Mutations at the interface of a minibinder with an MJ1316 domain

A strand tyrosine, contacted by two binder helices at once, marked the site on the target, the MJ1316 RNA cyclic group end recognition domain-containing protein from unclassified Methanosarcinales. All structures and binding outcomes were predicted by computation, and none was measured.

Target sequence: MHECTIYYLHRGAPDDTRIIRGSEIVSLGNSFFTLENSSSIPYHRIRRIEYGGEVVYRKGQGQNESAQ

Starting minibinder, 81 residues: MEEEESEAEEIERAIKRLRELIDKAEDRQEKRGLLAGMRILVEVAEEAAKKESEEERKERRKRYEKYVKEGEEIIKKEEES

Here is the predicted structure of the unmutated complex.
């Protein structure tokens, strides 16, 4: 079983990161996408996308430096 | 010394990889998840673009949208089968 998972910055979550599956996305707007729980997530918060354990996308190196 | 990938190059490679994975996934729900990831990356690329002409930006977006359309067509064909 292979799933597409999306990691985004979310203050308050462990490590300030939340993980969702692509299937939880209800709509994609101009600057935000919306989840089934009506949360709106700006695209600039996307940190990583994985499929079946393979890292398909990781936000650039400058992003890693803000993990303090 | 090798050039490191720019953010735009990483995003394009990721979009292409997700496009390939749609061909391999047999579960329609997983294909929809992969397609959503591609659409997200199209918009991430728009925000990551920095110093490009309007024409270069439009051409990049068109290219990315073409990959998305290919994935959409695959999913649509499976719904019709």
């Amino acid at each position: 079983m292979h799933e597409c998972t999306i990691y985004y910055l979310h203050r308050g979550a462990p490590d300030d990161t939340r993980i969702i599956r692509g299937s939880e996305i209800v709509s994609l707007g101009n600057s935000f996408f919306t989840l089934e729980n009506s949360s709106s997530i700006p695209y600039h918060r996307i940190r990583r996308i994985e499929y079946g354990g393979e890292v398909v996308y990781r936000k650039g190196q400058g992003q890693n430096e803000s993990a303090q | 010394m090798e050039e490191e990938e720019s953010e735009a190059e990483e995003i394009e490679r990721a979009i292409k990889r997700l496009r390939e994975l749609i061909d391999k996934a047999e579960d329609r729900q997983e294909k929809r998840g992969l397609l959503a990831g591609m659409r997200i990356l199209v918009e991430v690329a728009e925000e990551a673009a920095k110093k490009e002409s309007e024409e270069e930006r439009k051409e990049r977006r068109k290219r990315y949208e073409k990959y998305v359309k290919e994935g959409e067509e695959i999913i649509k064909k499976e719904e019709e089968s």

That tyrosine, target Tyr57, met binder Ile11 and Ala14 of helix 1 and Leu41 of helix 2. In each round, a script mutated the template, meaning the best design so far.

1. The mutation p.Leu21Arg replaced a helix 1 leucine that lay against target Tyr51. The variant came out far behind in the prediction. Arginine still met Tyr51 and formed a salt bridge with target Glu54, but helix 2 lost contacts with target Cys4, Phe33 and Ile46. The charge pair apparently could not offset disturbed nonpolar packing.

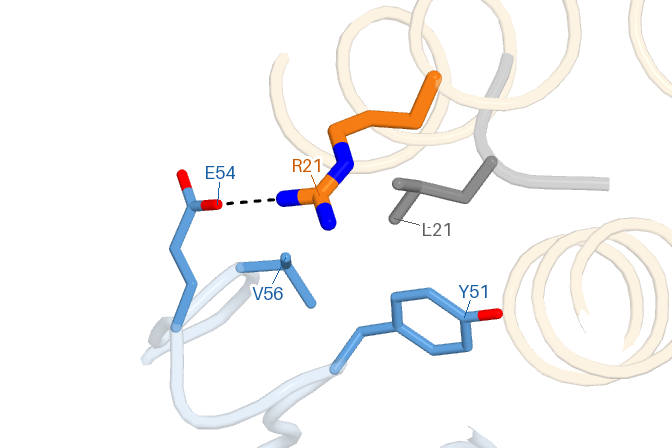
The p.Leu21Arg site, with the old side chain in gray, the new one in orange and target Tyr51, Glu54 and Val56 in blue. These views use one predicted model apiece and draw its polar contacts as dashes; the text counts only contacts that most of the models share.

2. With p.Leu21Thr, the same leucine beside target Tyr51 became small and polar. The result was far inferior by the score. Threonine retained the contact, and two other binder residues gained tyrosine contacts, but binder Ala14, Arg17 and Leu34 parted from target Tyr57, Val56 and Cys4, respectively. Together with round 1, this suggested a preference for leucine's shape and nonpolar character.

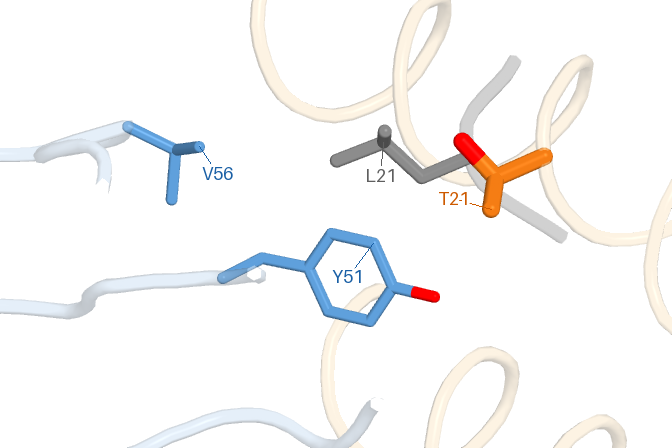
The p.Leu21Thr site with target Tyr51 and Val56.

3. In helix 2, p.Gly37Ile added a side chain where glycine had only grazed target Ile49. Binding became less likely, by the model. Isoleucine reached target Cys4, Ile49 and Tyr51, while helix 1 lost contacts with target Val56 and Tyr57. The added bulk may have propped that helix away from the strand.

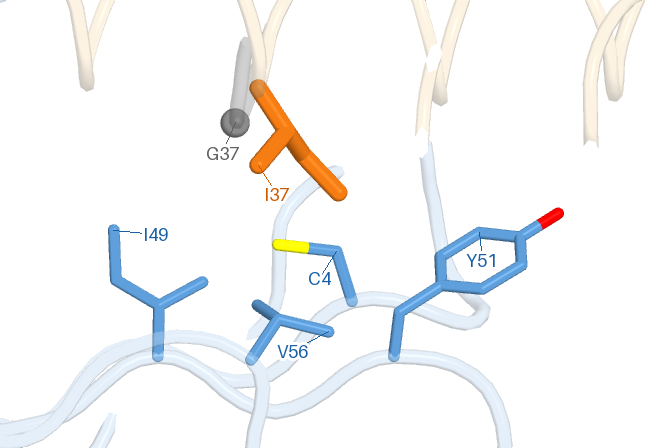
The p.Gly37Ile site with target Cys4, Ile49, Tyr51 and Val56.

4. The set p.Arg17Met/p.Glu30Gln/p.Glu47Ile removed three charges. Binder Arg17 had formed a salt bridge with target Glu54, while Glu30 and Glu47 had hydrogen-bonded to the target backbone at His2 and His44. The prediction placed this variant far behind. All three polar interactions disappeared, although methionine preserved packing against target Val56. Their combined loss was the probable cause, with the individual shares unresolved.

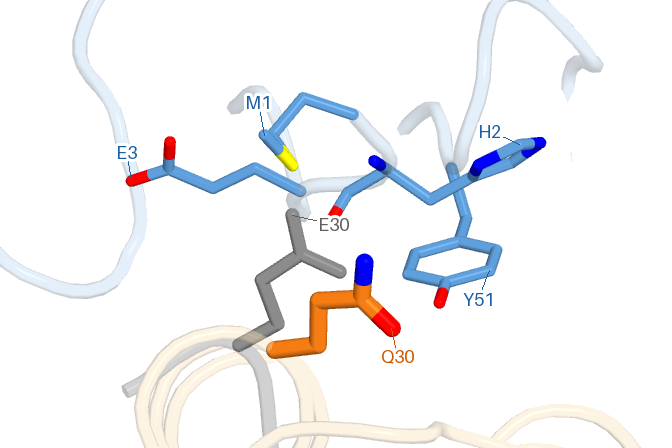
The p.Glu30Gln site with target Met1, His2, Glu3 and Tyr51.

5. Before p.Leu21Pro/p.Ala36Ile/p.Glu43Ser, the leucine and glutamate rested on target Tyr51 and Tyr43, and the alanine skimmed target Gly22, Ile25 and Leu28. By the score, the variant was inferior. Both tyrosine contacts survived and the new isoleucine engaged Ile25 and Leu28, but helix 2 lost the same contacts as in round 1. Proline's tendency to distort helices offered one possible explanation.

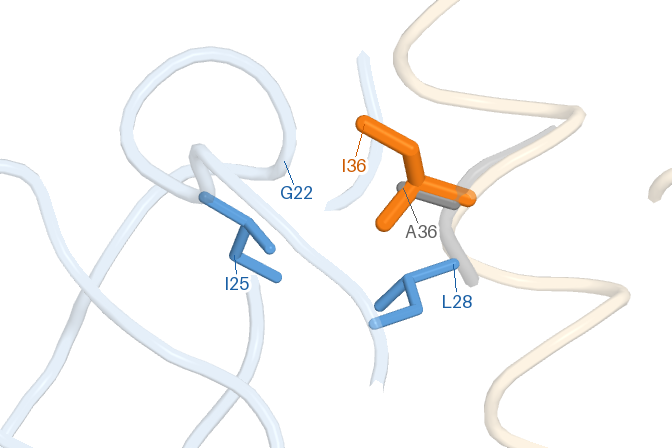
The p.Ala36Ile site with target Gly22, Ile25 and Leu28.

6. The combination p.Leu21Thr/p.Glu30Gln/p.Glu43Ile altered residues that contacted target Tyr51, His2 and Tyr43, respectively. This design was much less likely to bind, by the model. It could not be placed reliably on the target, leaving no contacts to interpret. The threonine had been costly alone in round 2 and plausibly contributed again.

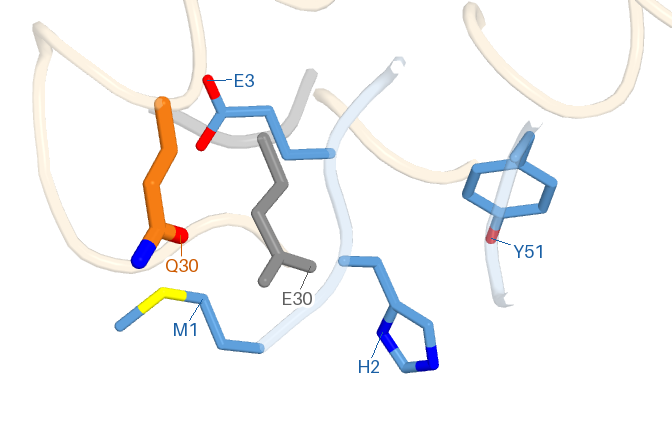
The p.Glu30Gln site with target Met1, His2, Glu3 and Tyr51.

7. In p.Glu3Pro/p.Ala36Leu/p.Glu43Gly, binder Glu3 had no stable target partner, Ala36 lay just within reach of target Gly22, Ile25 and Leu28, and Glu43 leaned on target Tyr43. The variant came out ahead in the prediction and became the template. Leucine settled against Gly22 and Leu28, glycine largely released Tyr43, and proline stayed clear of the interface. Binder Glu10 and Glu47 gained hydrogen bonds to the target's Gly60 backbone and Ser31, although binder Ile40 lost target Phe33 and Ile46. Fuller nonpolar coverage at position 36 may have helped, but was not tested alone.

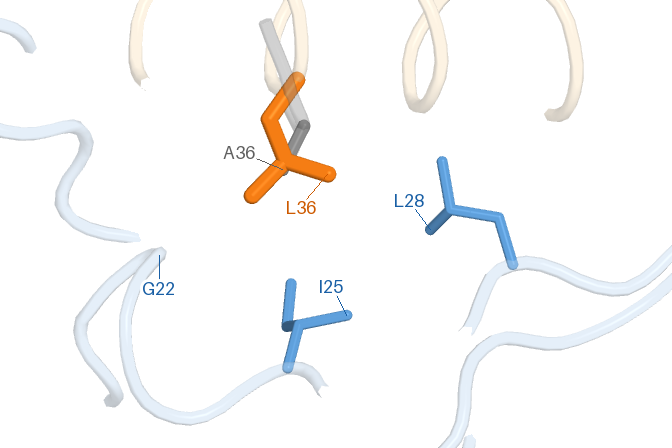
The p.Ala36Leu site with target Gly22, Ile25 and Leu28.

8. The mutations p.Gln29Arg/p.Ile40Leu/p.Glu47Ala all fell in helix 2. On the target, glutamine had touched Met1; isoleucine, Ile25, Leu28 and Tyr43; and glutamate, Ser31 and Tyr43. Superior by the score, the set was carried forward. Leucine kept isoleucine's partners and added target Ile6, Phe33 and Ile46. Arginine stayed on Met1, and alanine met target His44 as the Ser31 hydrogen bond disappeared. Leucine, which branches farther from the backbone, may have fitted the hydrophobic pocket better, though the three effects were not separated.

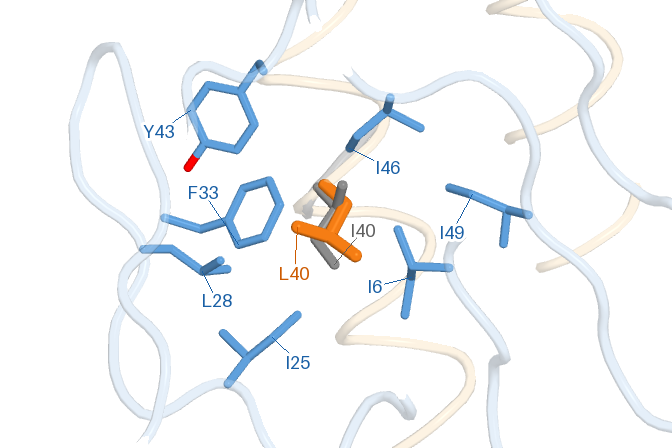
The p.Ile40Leu site with target Ile6, Ile25, Leu28, Phe33, Tyr43 and Ile46.

9. For p.Glu7Arg/p.Arg29Lys/p.Val44His, the outgoing glutamate brushed target Tyr57, the arginine touched target Met1, and the valine sat against target Ile46 and Tyr57. The variant fell far behind in the prediction. Binder Arg7 approached the similarly charged target Lys59, and Lys29 made no lasting contact. The new histidine kept valine's partners, touched target His44 and hydrogen-bonded to Tyr57. Charge repulsion and a polar ring in a nonpolar space were both plausible penalties.

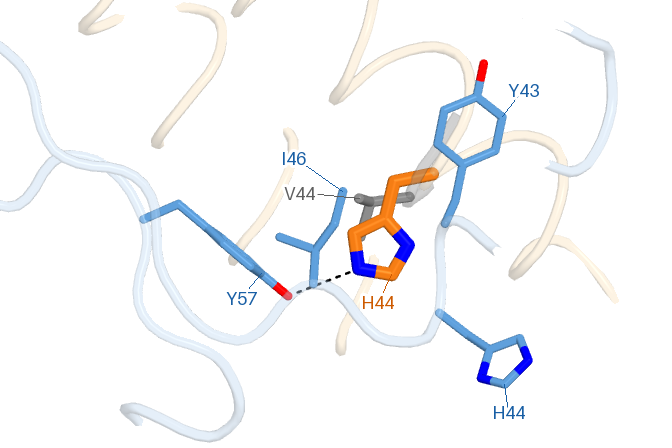
The binder's p.Val44His site with target Tyr43, His44, Ile46 and Tyr57.

10. The set p.Glu10Tyr/p.Leu34Met/p.Leu41Ile replaced a glutamate loosely adjoining target Arg58 and Gly60, a leucine on target Tyr51, and another on target Ile49 and Tyr57. Binding was about equally likely, by the model, and the template was retained. Tyrosine contacted target Tyr57, Arg58 and Gln61 and hydrogen-bonded to the Arg58 backbone, while the other replacements kept their partners. Binder Ile11 and Ala14 lost Tyr57, perhaps cancelling any gain.

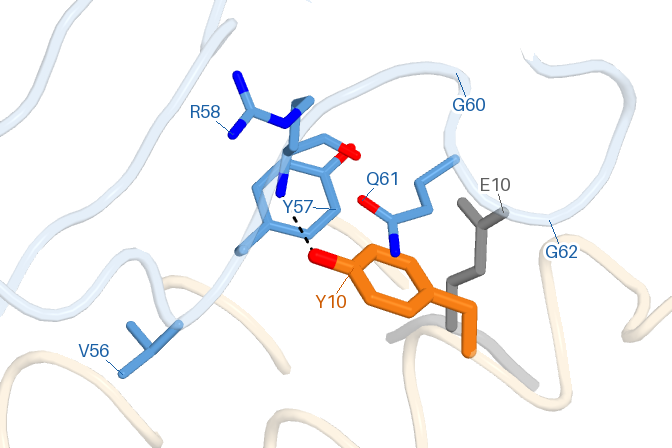
The p.Glu10Tyr site with target Tyr57, Arg58, Gly60 and Gln61.

11. The mutation p.Gly37Ile was applied to the current template, whose glycine lightly touched target Cys4. It proved inferior by the score. Isoleucine again met target Cys4, Ile49 and Tyr51, and hydrogen bonds appeared elsewhere, but binder Ala14 left target Val56. That loss, shared with round 3, suggested too little room for a branched side chain.

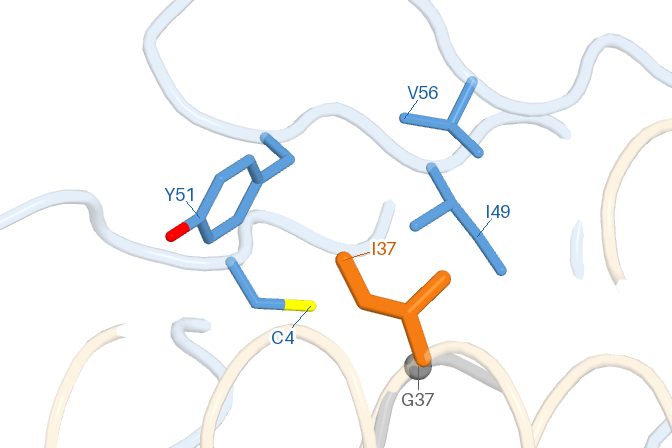
The p.Gly37Ile site with target Cys4, Ile49, Tyr51 and Val56.

12. In helix 3, p.Lys58Arg exchanged a lysine that had no persistent target contact. The prediction came out about level, so the template stood. Arginine also remained outside the interface and preserved the charge, consistent with a neutral change.

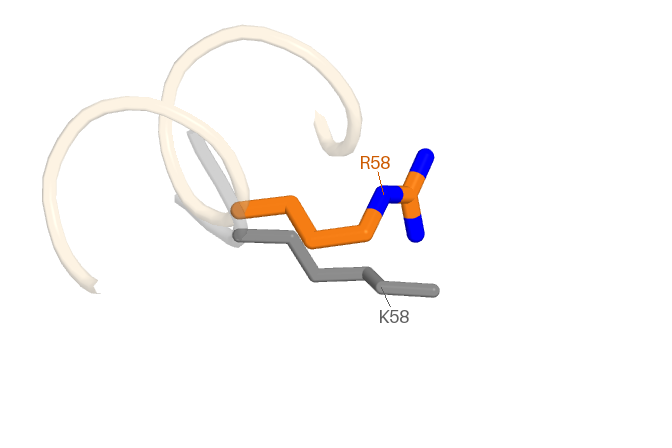
The p.Lys58Arg site, with no target residue near enough to draw.

13. The combination p.Glu7Leu/p.Arg29Gln/p.Leu40Met changed the glutamate bordering target Tyr57, the arginine on target Met1 and the leucine in the hydrophobic pocket. By the model, binding was far less likely. Binder Leu7 lay against Tyr57 and Gln29 kept Met1. Methionine held target Ile6, Ile25, Leu28 and Phe33 but missed Tyr43 and Ile46, so its unbranched chain may have filled the pocket poorly. The other mutations could also have contributed.

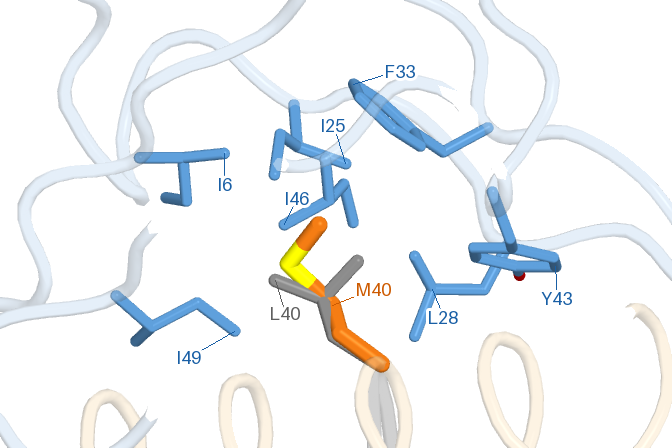
The p.Leu40Met site with target Ile6, Ile25, Leu28, Phe33, Tyr43 and Ile46.

14. All three residues replaced in p.Glu7Asn/p.Leu41Arg/p.Val44Leu adjoined target Tyr57, the glutamate only faintly; the leucine also met target Ile49, and the valine target Ile46. The variant was greatly inferior by the score, and no dependable binding arrangement emerged. Burying arginine's charge against a hydrophobic surface was a likely difficulty, possibly compounded by extra bulk at binder position 44.

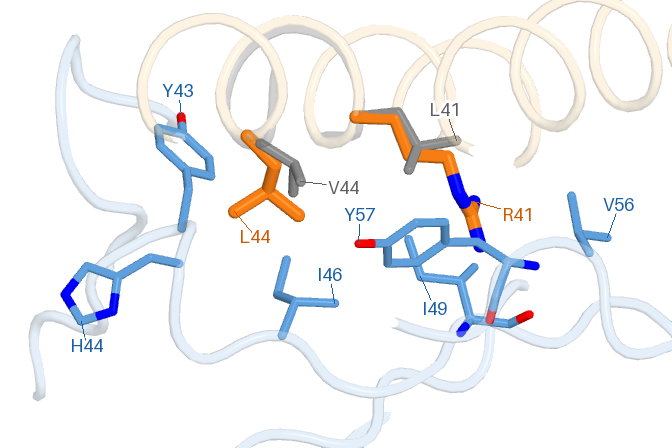
The p.Leu41Arg/p.Val44Leu sites, overlaid on the template's pose, with target Tyr43, Ile46, Ile49 and Tyr57.

15. The single mutation p.Leu34Gln put an amide where leucine had covered target Tyr51. It came out far behind in the prediction. Glutamine found no stable partner, the binder shifted, and its Ala14 and Leu18 lost target Val56, with Ala14 also leaving Tyr57. Since methionine had kept the Tyr51 contact in round 10, a nonpolar side chain here seemed to help seat both helices.

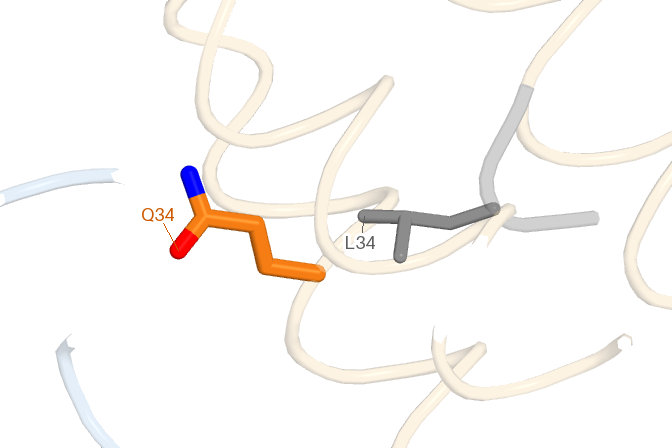
The p.Leu34Gln site, with the old binder overlaid on the new pose and no target residue near enough to draw.

16. In p.Leu18Ile/p.Arg39Phe/p.Gly43Tyr, the leucine had contacted target Val56, the arginine target Leu28, and the glycine, marginally, target Tyr43. The model made this variant much less likely to bind. Isoleucine and phenylalanine kept those partners, and the new tyrosine reached target Leu28, Asn30 and Tyr43. Binder Arg29 lost target Met1, while binder Glu10 regained its bond to the target backbone. These contacts did not explain so large a decline.

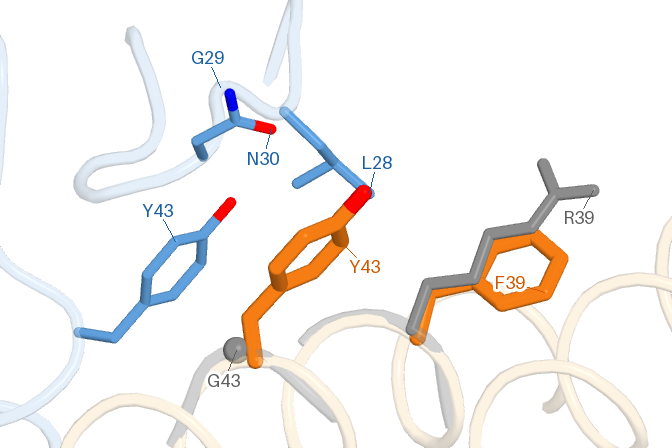
The binder's p.Arg39Phe/p.Gly43Tyr sites with target Leu28, Gly29, Asn30 and Tyr43.

17. Near the start of helix 1, p.Ser6Arg replaced a serine lacking any regular target contact. The variant was superior by the score and became the template. Arginine only skimmed target Gly62 and Gln63, but neighbouring binder Glu7 now packed against target Tyr57 and hydrogen-bonded to both it and the Gly60 backbone. The benefit therefore appeared indirect, perhaps arising from better positioning of the glutamate.

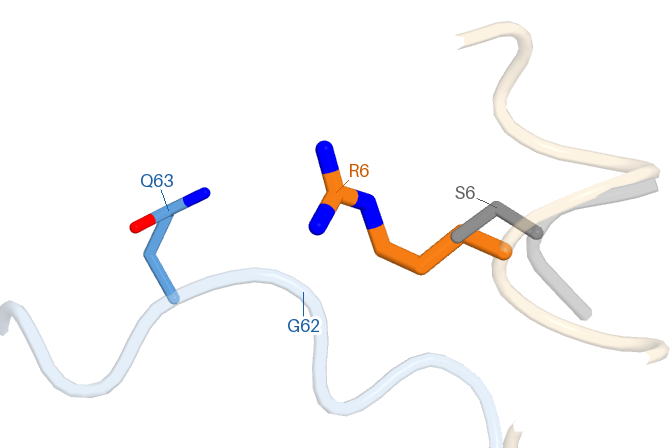
The p.Ser6Arg site with target Gly62 and Gln63.

18. The set p.Glu30Ala/p.Glu56Leu/p.Lys69Arg changed a glutamate that touched target Met1 and hydrogen-bonded to the His2 backbone, plus two helix 3 residues outside the interface. The prediction put it behind the template. Alanine could not make that bond and scarcely reached target His2 and Tyr51, while binder Glu7 and Arg29 lost packing contacts. The helix 3 replacements remained unengaged, making the missing bond the likeliest, though unproven, cause.

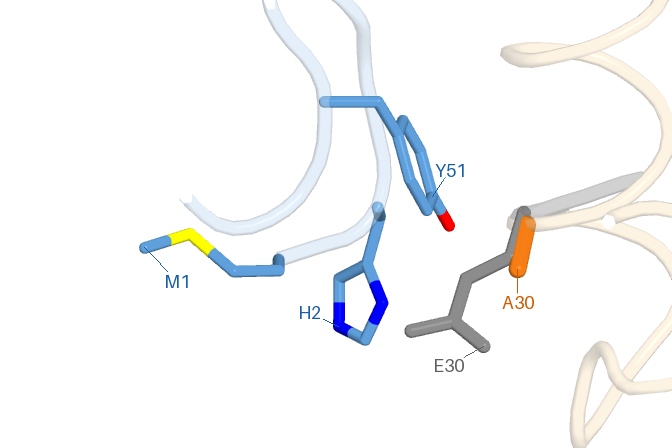
The p.Glu30Ala site with target Met1, His2 and Tyr51.

The best design was the template from round 17, carrying p.Glu3Pro/p.Ser6Arg/p.Gln29Arg/p.Ala36Leu/p.Ile40Leu/p.Glu43Gly/p.Glu47Ala. It came out far ahead of the starting design in the prediction, with a confidently modelled interface.

Final sequence: MEPEEREAEEIERAIKRLRELIDKAEDRREKRGLLLGMRLLVGVAEAAAKKESEEERKERRKRYEKYVKEGEEIIKKEEES

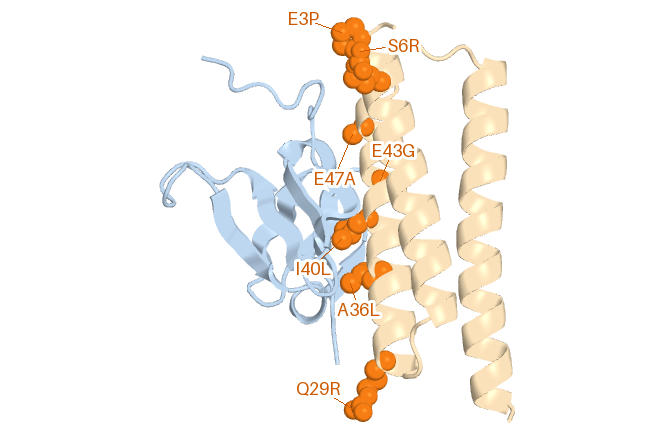
The final complex, with the target in pale blue, the binder in pale orange and side chains differing from the start as orange spheres.

Overall, the predictions favored a closely fitted aliphatic face on binder helix 2. Leu40 filled the target pocket lined by Ile6, Ile25, Leu28, Phe33, Tyr43 and Ile46, with Leu36 alongside, although both leucines arrived with other mutations. Binder Leu34 covered target Tyr51, and Leu41 and Val44 spanned target Ile46, Ile49 and Tyr57. On helix 1, nonpolar Ile11, Ala14 and Leu18 lay along target Val56 and Tyr57, and leucine was preferred at binder position 21.

Around that face, the favored design had Glu7 bonded to target Tyr57 and Gly60, apparently aided by binder Arg6, together with Arg17 paired with target Glu54 and Glu30 bonded to the target His2 backbone. The predictions disfavored polar replacements at binder positions 21 and 34 and isoleucine's bulk in place of Gly37. With less certainty, because the mutations were combined, they also argued against arginine at 7 or 41, methionine at 40, histidine at 44, aromatic residues at 39 and 43, and removal of Glu30.